Researcher: The target is a HesB-like selenoprotein from Clostridium, and the binder is a nanobody.

Target sequence: MSFMQVSDEAYEEFKSFLVNTNMQDFNLRITYLGRNCKEVTFNLDYGVKGDNDVSEQVKDITFIIDKEALEEFEGFTILSNNENKGQGLELKAVKVPESPCTVCPGC

Starting binder: EVQLVESGGGVVQPGGSLRLSCAASGFTFPPLAMYWYRQAAGIERELIASISSGGSTNYVDSVKGRFTISRDNSENTMYLQMNSLRAEDTGLYYCAAIAASGNGIRLDPDYWGQGTLVTVSS

A model of the two together, with the target as the first chain:
Amino acid sequence: MSFMQVSDEAYEEFKSFLVNTNMQDFNLRITYLGRNCKEVTFNLDYGVKGDNDVSEQVKDITFIIDKEALEEFEGFTILSNNENKGQGLELKAVKVPESPCTVCPGC
Amino acid sequence: EVQLVESGGGVVQPGGSLRLSCAASGFTFPPLAMYWYRQAAGIERELIASISSGGSTNYVDSVKGRFTISRDNSENTMYLQMNSLRAEDTGLYYCAAIAASGNGIRLDPDYWGQGTLVTVSS
Repeated sequence: MSFMQVSDEAYEEFKSFLVNTNMQDFNLRITYLGRNCKEVTFNLDYGVKGDNDVSEQVKDITFIIDKEALEEFEGFTILSNNENKGQGLELKAVKVPESPCTVCPGC
Repeated sequence: EVQLVESGGGVVQPGGSLRLSCAASGFTFPPLAMYWYRQAAGIERELIASISSGGSTNYVDSVKGRFTISRDNSENTMYLQMNSLRAEDTGLYYCAAIAASGNGIRLDPDYWGQGTLVTVSS
């Protein structure tokens, strides 16, 4: 099942990021860490696929995510700097659930 | 708002040690990853060590075995223990961080400190 959306341009920038940070292994887990009223937080780190995970290989990189996170966020896109309108290389969820905080003016 | 503040730089003899600190404040969540970069005169800033929120570390070959990166999430502080320092380690050392933004992760460091100077001279 394909859950990663990575253009060739985005792949090249992401691979350069991994190399420049001296990553020794291209088996990467995306983990949902939580949210507040304003932000949804993910982690990207080395990972090993378990029974409750799915994985996808994009060229020489393997992405791993648990099945619940995939259902909730529907996948991830890596945007190159150009695709992100000059905002830099970014990994974004395809879908983000509505914030449970309908009003949070000073959280 | 968000700040990264380095400290601990100074002048040291070759073979000596220094411990750098990077205090992070203003983040809604602890930074997802934190980095030490260094910049020698006339050279582009280079990554030397990284640490994830889960504690996974990476080092460039030139510092591996001599430098140790660590973080204390309860104090929201990252450290760099630098041992067996060499003249080539001289430079301005920057703390950098990746934080959640919108609905994802920025994969370039979003936040940078102003740097702390390390001089290794005999």

Where do they meet?

Modeller: The target's site spans helical residues F14, F17 and T21, neighbouring loops, and strands around F42 and L91. The binder's CDR3 loop pairs with those strands, while CDR2 reaches target D45. Numbering is sequential along each chain. Every structure and effect on binding here comes from computation rather than experiment.

Researcher: How do R to Y at position 106 and L to P at position 107 affect the binder?

Modeller: This variant probably underperforms the parent sequence, meaning the best design so far. Binder R106 originally contacts target Q87 and E90, while L107 nestles against target F14 and F17 and bonds to L89's backbone. No reliable pose emerges, perhaps partly because proline lacks the amide hydrogen used in strand pairing.

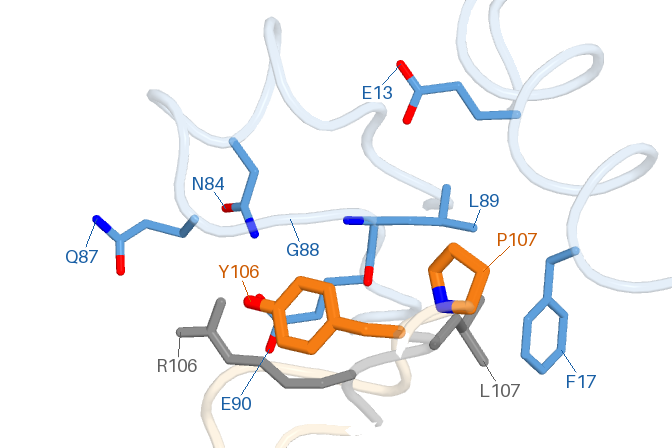
R to Y at 106 and L to P at 107, overlaid on the parent pose near target F17 and E90, with old side chains gray, new ones orange and target residues blue. In every panel, a dashed line is a polar contact in that particular model; a bond that most other predictions lack is treated as absent in the text.

Researcher: Does a variant with Y to P at position 35, N to E at 103 and R to E at 106 at least match the parent?

Modeller: No, it is predicted to fall short, and its placement is uncertain. The parent's N103 bonds to target A93, and its R106 lies against target E90, which might repel glutamate. Proline could also distort the binder.

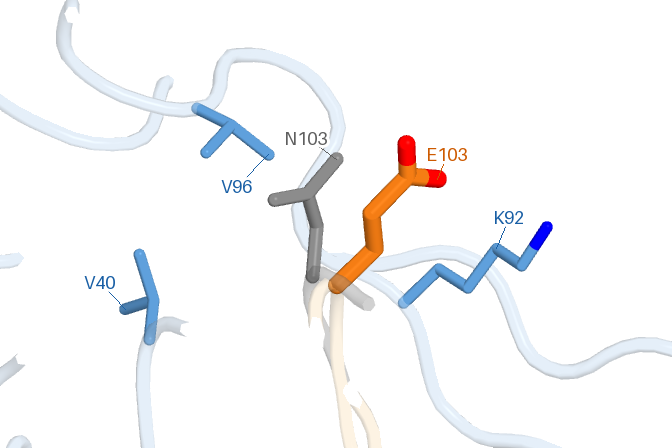
N to E at 103, near target V40, K92 and V96.

Researcher: Is complex formation favoured by I to L at position 105 with R to Y at 106?

Modeller: It is predicted to be disfavoured. Binder I105 normally rests against target F42 and N43. Without a dependable pose, altered packing there cannot be distinguished from the loss of arginine.

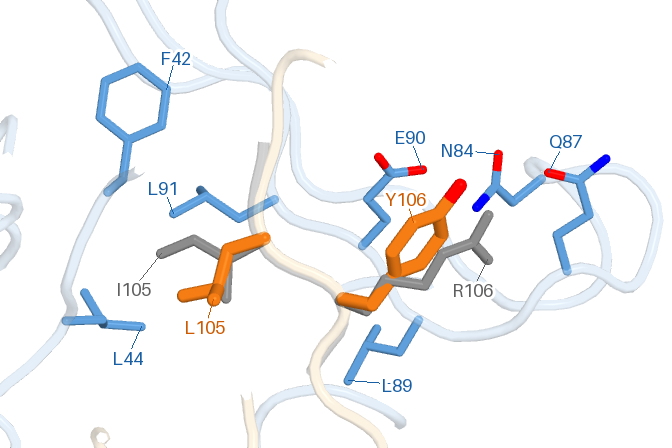
I to L at 105 and R to Y at 106, near target F42 and E90.

Researcher: Should S to D at position 56 with L to D at 107 keep, gain or lose binding?

Modeller: It is expected to lose binding, with no clear pose. Binder S56 only grazes target D45 and Y46, but L107 occupies a hydrophobic patch, where burying a charge is probably costly.

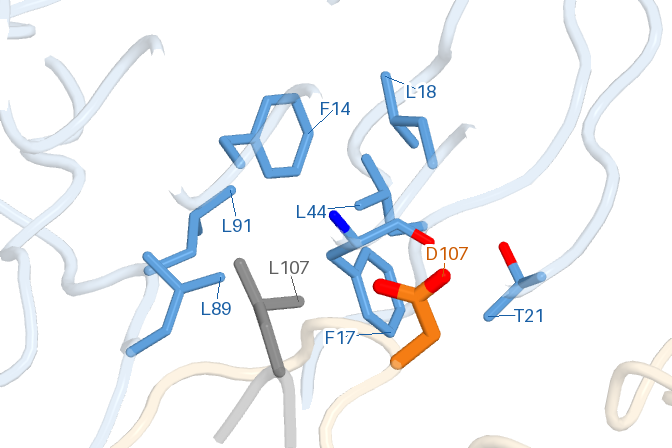
L to D at 107, overlaid on the parent pose near target F14, F17 and L89.

Researcher: Is a variant with A to F at position 33, S to R at 101 and D to E at 108 worth synthesizing?

Modeller: Likely yes: it is predicted to bind better and becomes the parent sequence. Binder F33 reaches target M23 and L44, where alanine has no steady contact. R101 only brushes the target, and E108 gives up a hydrogen bond to target L89. Added hydrophobic packing may explain the gain, though no mutation is isolated.

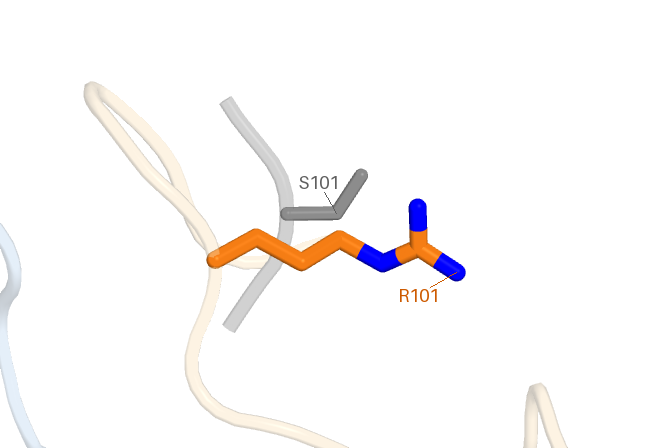
S to R at 101, with the old binder overlaid on the new pose and no target residue close enough to draw.

Researcher: Are L to P at position 32, F to L at 33 and N to K at 58 bad news for binding?

Modeller: Yes, predicted binding weakens. Binder positions 32 and 33 loosen their packing against target N43, M23 and L44, and K58 loses asparagine's hydrogen bond to target Y46. The smaller CDR1 residues may fill this surface less well.

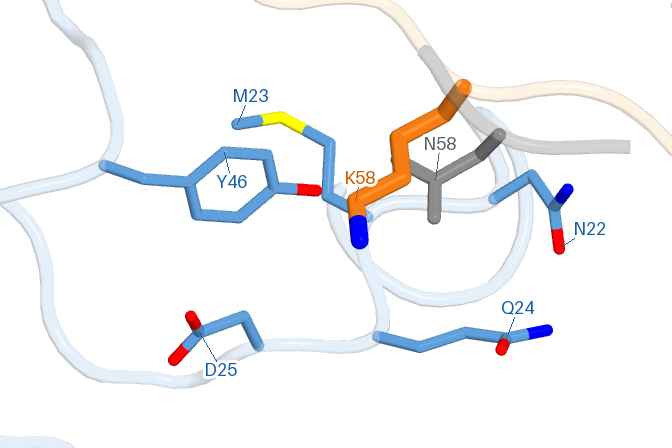
N to K at 58, near target N22, Q24 and Y46.

Researcher: How does G to N at position 54 with N to T at 58 compare with the parent?

Modeller: It probably outperforms it, and both mutations carry forward. Binder N54 adds packing against target D45, while T58 trades a hydrogen bond to target Y46 for one to N22's backbone. Binder S53 also gains bonds to D45, suggesting a better seated CDR2.

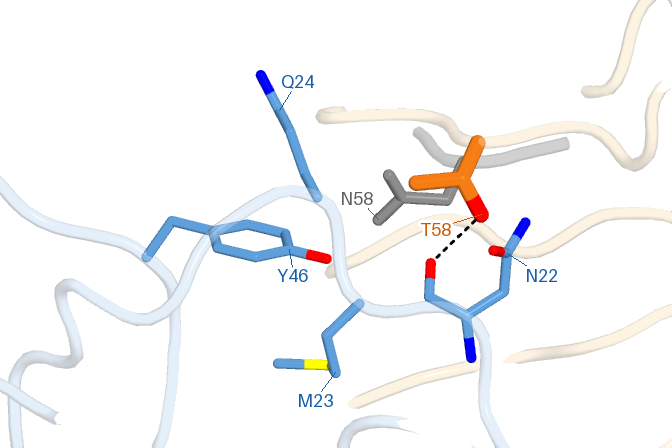
N to T at 58, near target N22, Q24 and Y46.

Researcher: Does I to F at position 98 with R to S at 106 clear the new bar?

Modeller: No, it falls far short in the predictions and has no trustworthy pose. The parent's I98 leans on target F17, and its R106 bonds to target Q87's backbone. Phenylalanine may crowd the first contact, and serine may not reach the second.

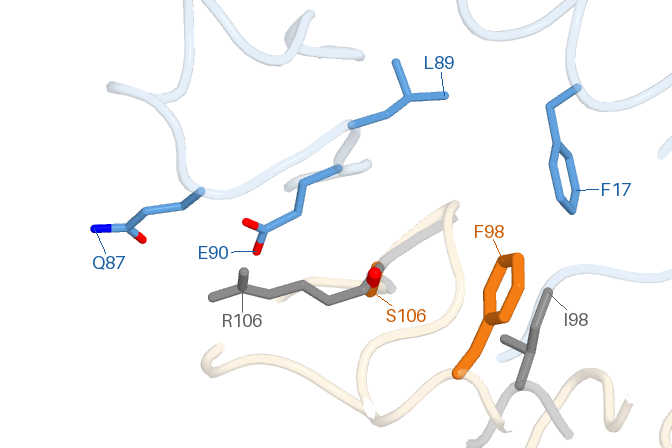
I to F at 98 and R to S at 106, near target F17 and Q87.

Researcher: Do S to D at position 53 and I to N at 105 favour the complex?

Modeller: They are predicted to disfavour it strongly, leaving the pose unresolved. Binder S53 bonds to target N43 and D45, so aspartate would probably meet a like charge. Binder I105 contacts target F42, L44 and L91, an oily setting for polar asparagine.

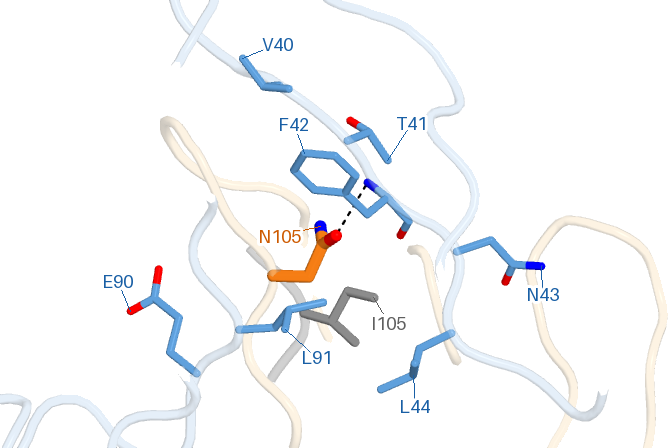
I to N at 105, near target F42, L44 and L91.

Researcher: Is binding kept with P to F at position 30, N to S at 54 and I to L at 105?

Modeller: A loss is expected. Binder position 30 still makes no steady contact, and S54 bonds to target D45. L105 retains target L91 but loses F42, N43 and L44, suggesting that side-chain shape matters here.

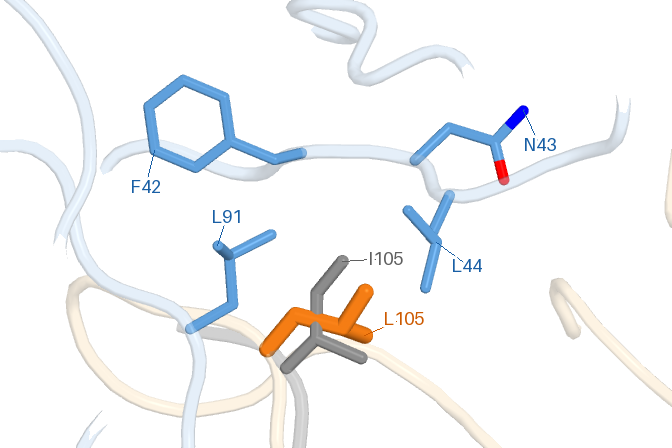
I to L at 105, near target F42, L44 and L91.

Researcher: For tighter binding, is N to G at position 54 with T to N at 58 and I to F at 105 worth making?

Modeller: No, it is predicted to bind far worse. The two reversions come with fewer CDR2 contacts to target D45. Binder F105 keeps isoleucine's partners, so the contacts don't fully explain so large a drop.

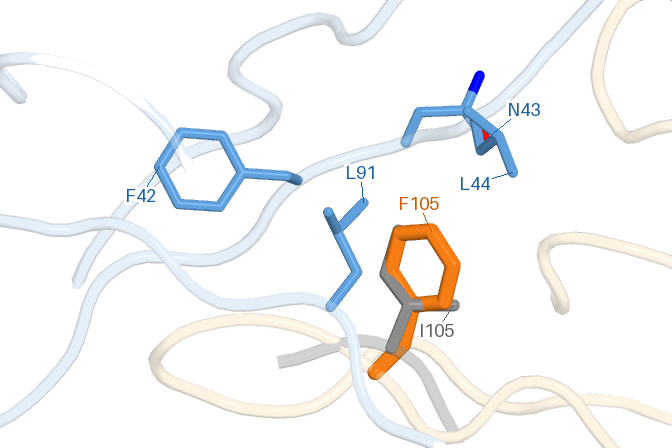
I to F at 105, near target F42, L44 and L91.

Researcher: Do R to E at position 101 and L to V at 107 hurt?

Modeller: Yes, modelled binding falls sharply. Binder position 101 remains peripheral, though glutamate now brushes acidic target E39. V107 keeps target F14, F17 and L89 but loses E90. Charge repulsion or a less well filled patch could contribute.

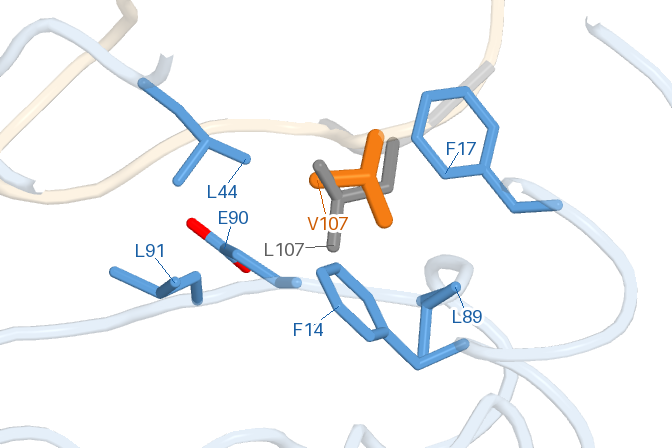
L to V at 107, near target F14, F17 and L89.

Researcher: How does Y to W at position 59 with G to T at 104 fare?

Modeller: It probably underperforms the parent. Binder W59 preserves the backbone bond to target N22, and T104 engages target E90 and K92, which glycine only skims. These contacts don't explain the decline, although binder L47 and N103 each lose a partner.

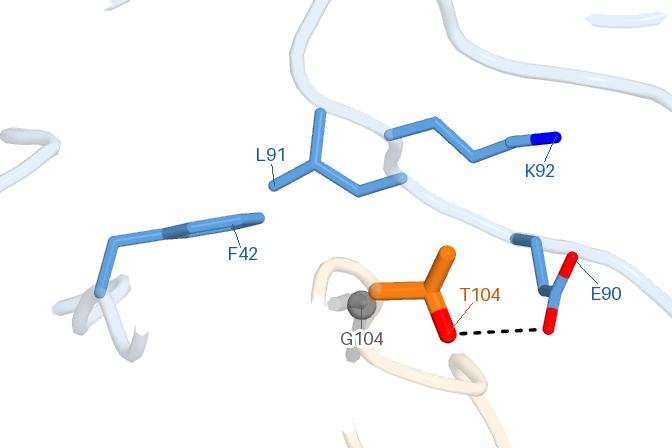
G to T at 104, near target E90 and K92.

Researcher: Is F to L at position 29 with I to L at 98 at least as good as the parent?

Modeller: No, it is predicted to be far worse. Binder L29 keeps target T41 but loses target L33, and L98 has only a glancing contact with target F17. Both mutations appear to thin the hydrophobic packing.

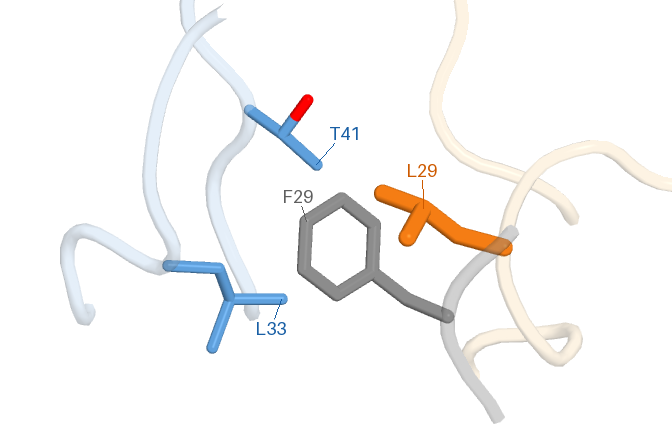
F to L at 29, near target L33 and T41.

Researcher: Is the complex favoured by L to K at position 32 with S to Y at 52?

Modeller: It is strongly disfavoured in the predictions, with no convincing pose. In the parent, L32 meets target N43, and S52 bonds to target D45 beside Y46. Tyrosine may be too bulky there, and lysine costly to bury.

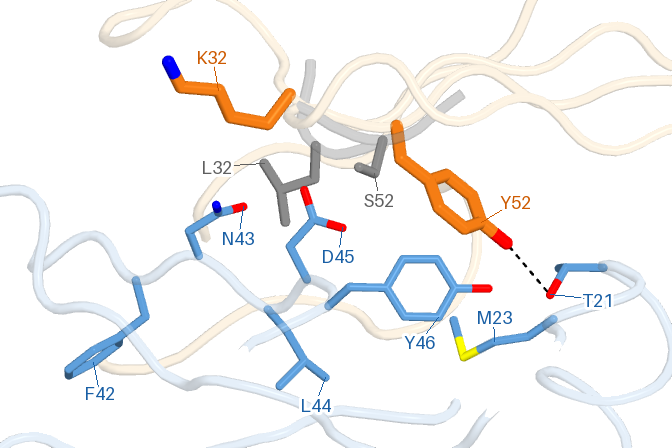
L to K at 32 and S to Y at 52, near target N43, D45 and Y46.

Researcher: Would T to N at position 58, A to P at 100 and I to F at 105 merit synthesis?

Modeller: No, much weaker binding is expected. Binder N58 loses the hydrogen bond to target N22, P100 presses against target T41, and F105 keeps the same neighbours. N58 and F105 again fare poorly together, so their effects remain entangled.

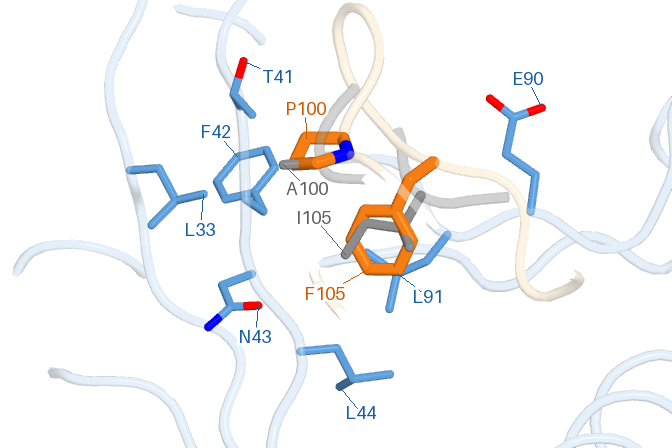
A to P at 100 and I to F at 105, near target T41, F42 and L91.

Researcher: Are T to L at position 57 and I to F at 98 bad news?

Modeller: Yes, the predicted loss is large and the pose uncertain. Binder T57 scarcely reaches target Q24, whereas I98 sits against target F17. Both variants carrying F98 do badly, consistent with crowding, though neither isolates it.

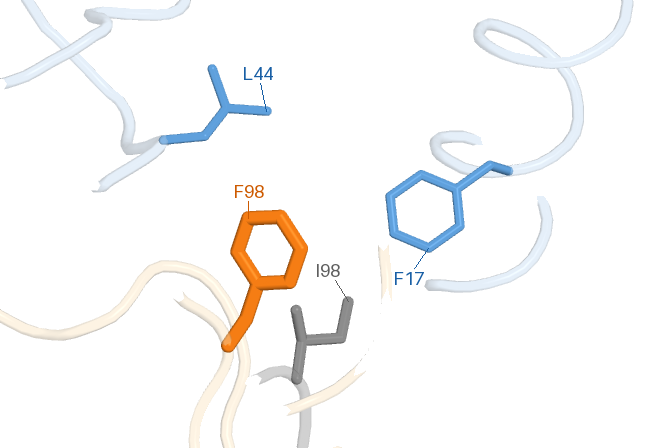
I to F at 98, near target F17 and L44.

Researcher: Should N to G at position 54 with D to R at 110 keep, gain or lose binding?

Modeller: A large gain is predicted, and this becomes the parent sequence. Binder G54 retains its backbone bond to target D45, and R110 lightly touches target F17 and T21, where aspartate has no steady contact. Binder N103 switches its backbone pairing from target V40 to A93. These shifts hardly explain the gain's size. Positive charge may suit this acidic target, but that is an inference from paired mutations.

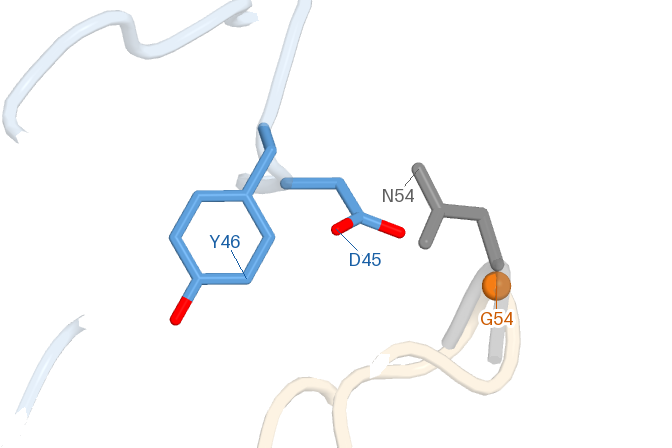
N to G at 54, near target D45 and Y46.

Researcher: Which design ranks best overall?

Modeller: That last variant, predicted to bind far better than the start. It carries F33, T58, R101, E108 and R110, with position 54 back to glycine.

Final binder: EVQLVESGGGVVQPGGSLRLSCAASGFTFPPLFMYWYRQAAGIERELIASISSGGSTTYVDSVKGRFTISRDNSENTMYLQMNSLRAEDTGLYYCAAIAARGNGIRLEPRYWGQGTLVTVSS

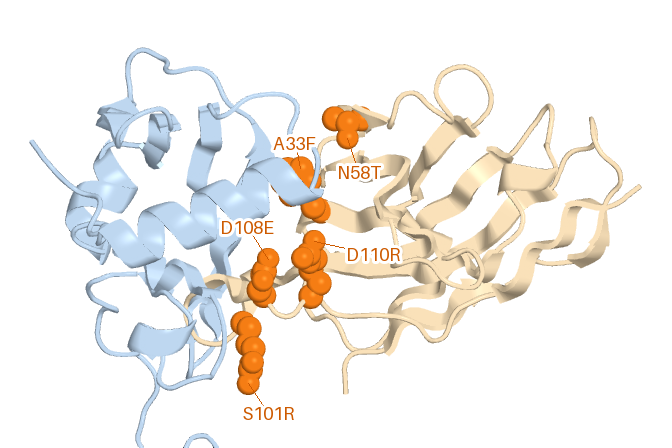
The final complex, with the target pale blue, the binder pale orange and side chains that differ from the start as orange spheres.

Researcher: What does this target want from a binder?

Modeller: The predictions favour a CDR3 that pairs its backbone with target L89 and L91 and supplies closely fitting aliphatic side chains: I105 against target F42, L44 and L91, L107 against F14 and F17, and I98 against F17. In CDR1, they favour aromatic F29 and F33. In CDR2, they favour small hydrogen-bonding residues, with S52 and S53 at target D45 and T58 at target N22. Arginine at binder positions 101 and 110 accompanies gains despite little contact.

Because the mutations come in groups, individual preferences remain inferences. The predictions argue against polar residues or proline in the hydrophobic patch, acidic residues facing target acids, and bulk at binder position 52. Even conservative swaps at 98, 105 and 107 appear only in variants that rank below their parent.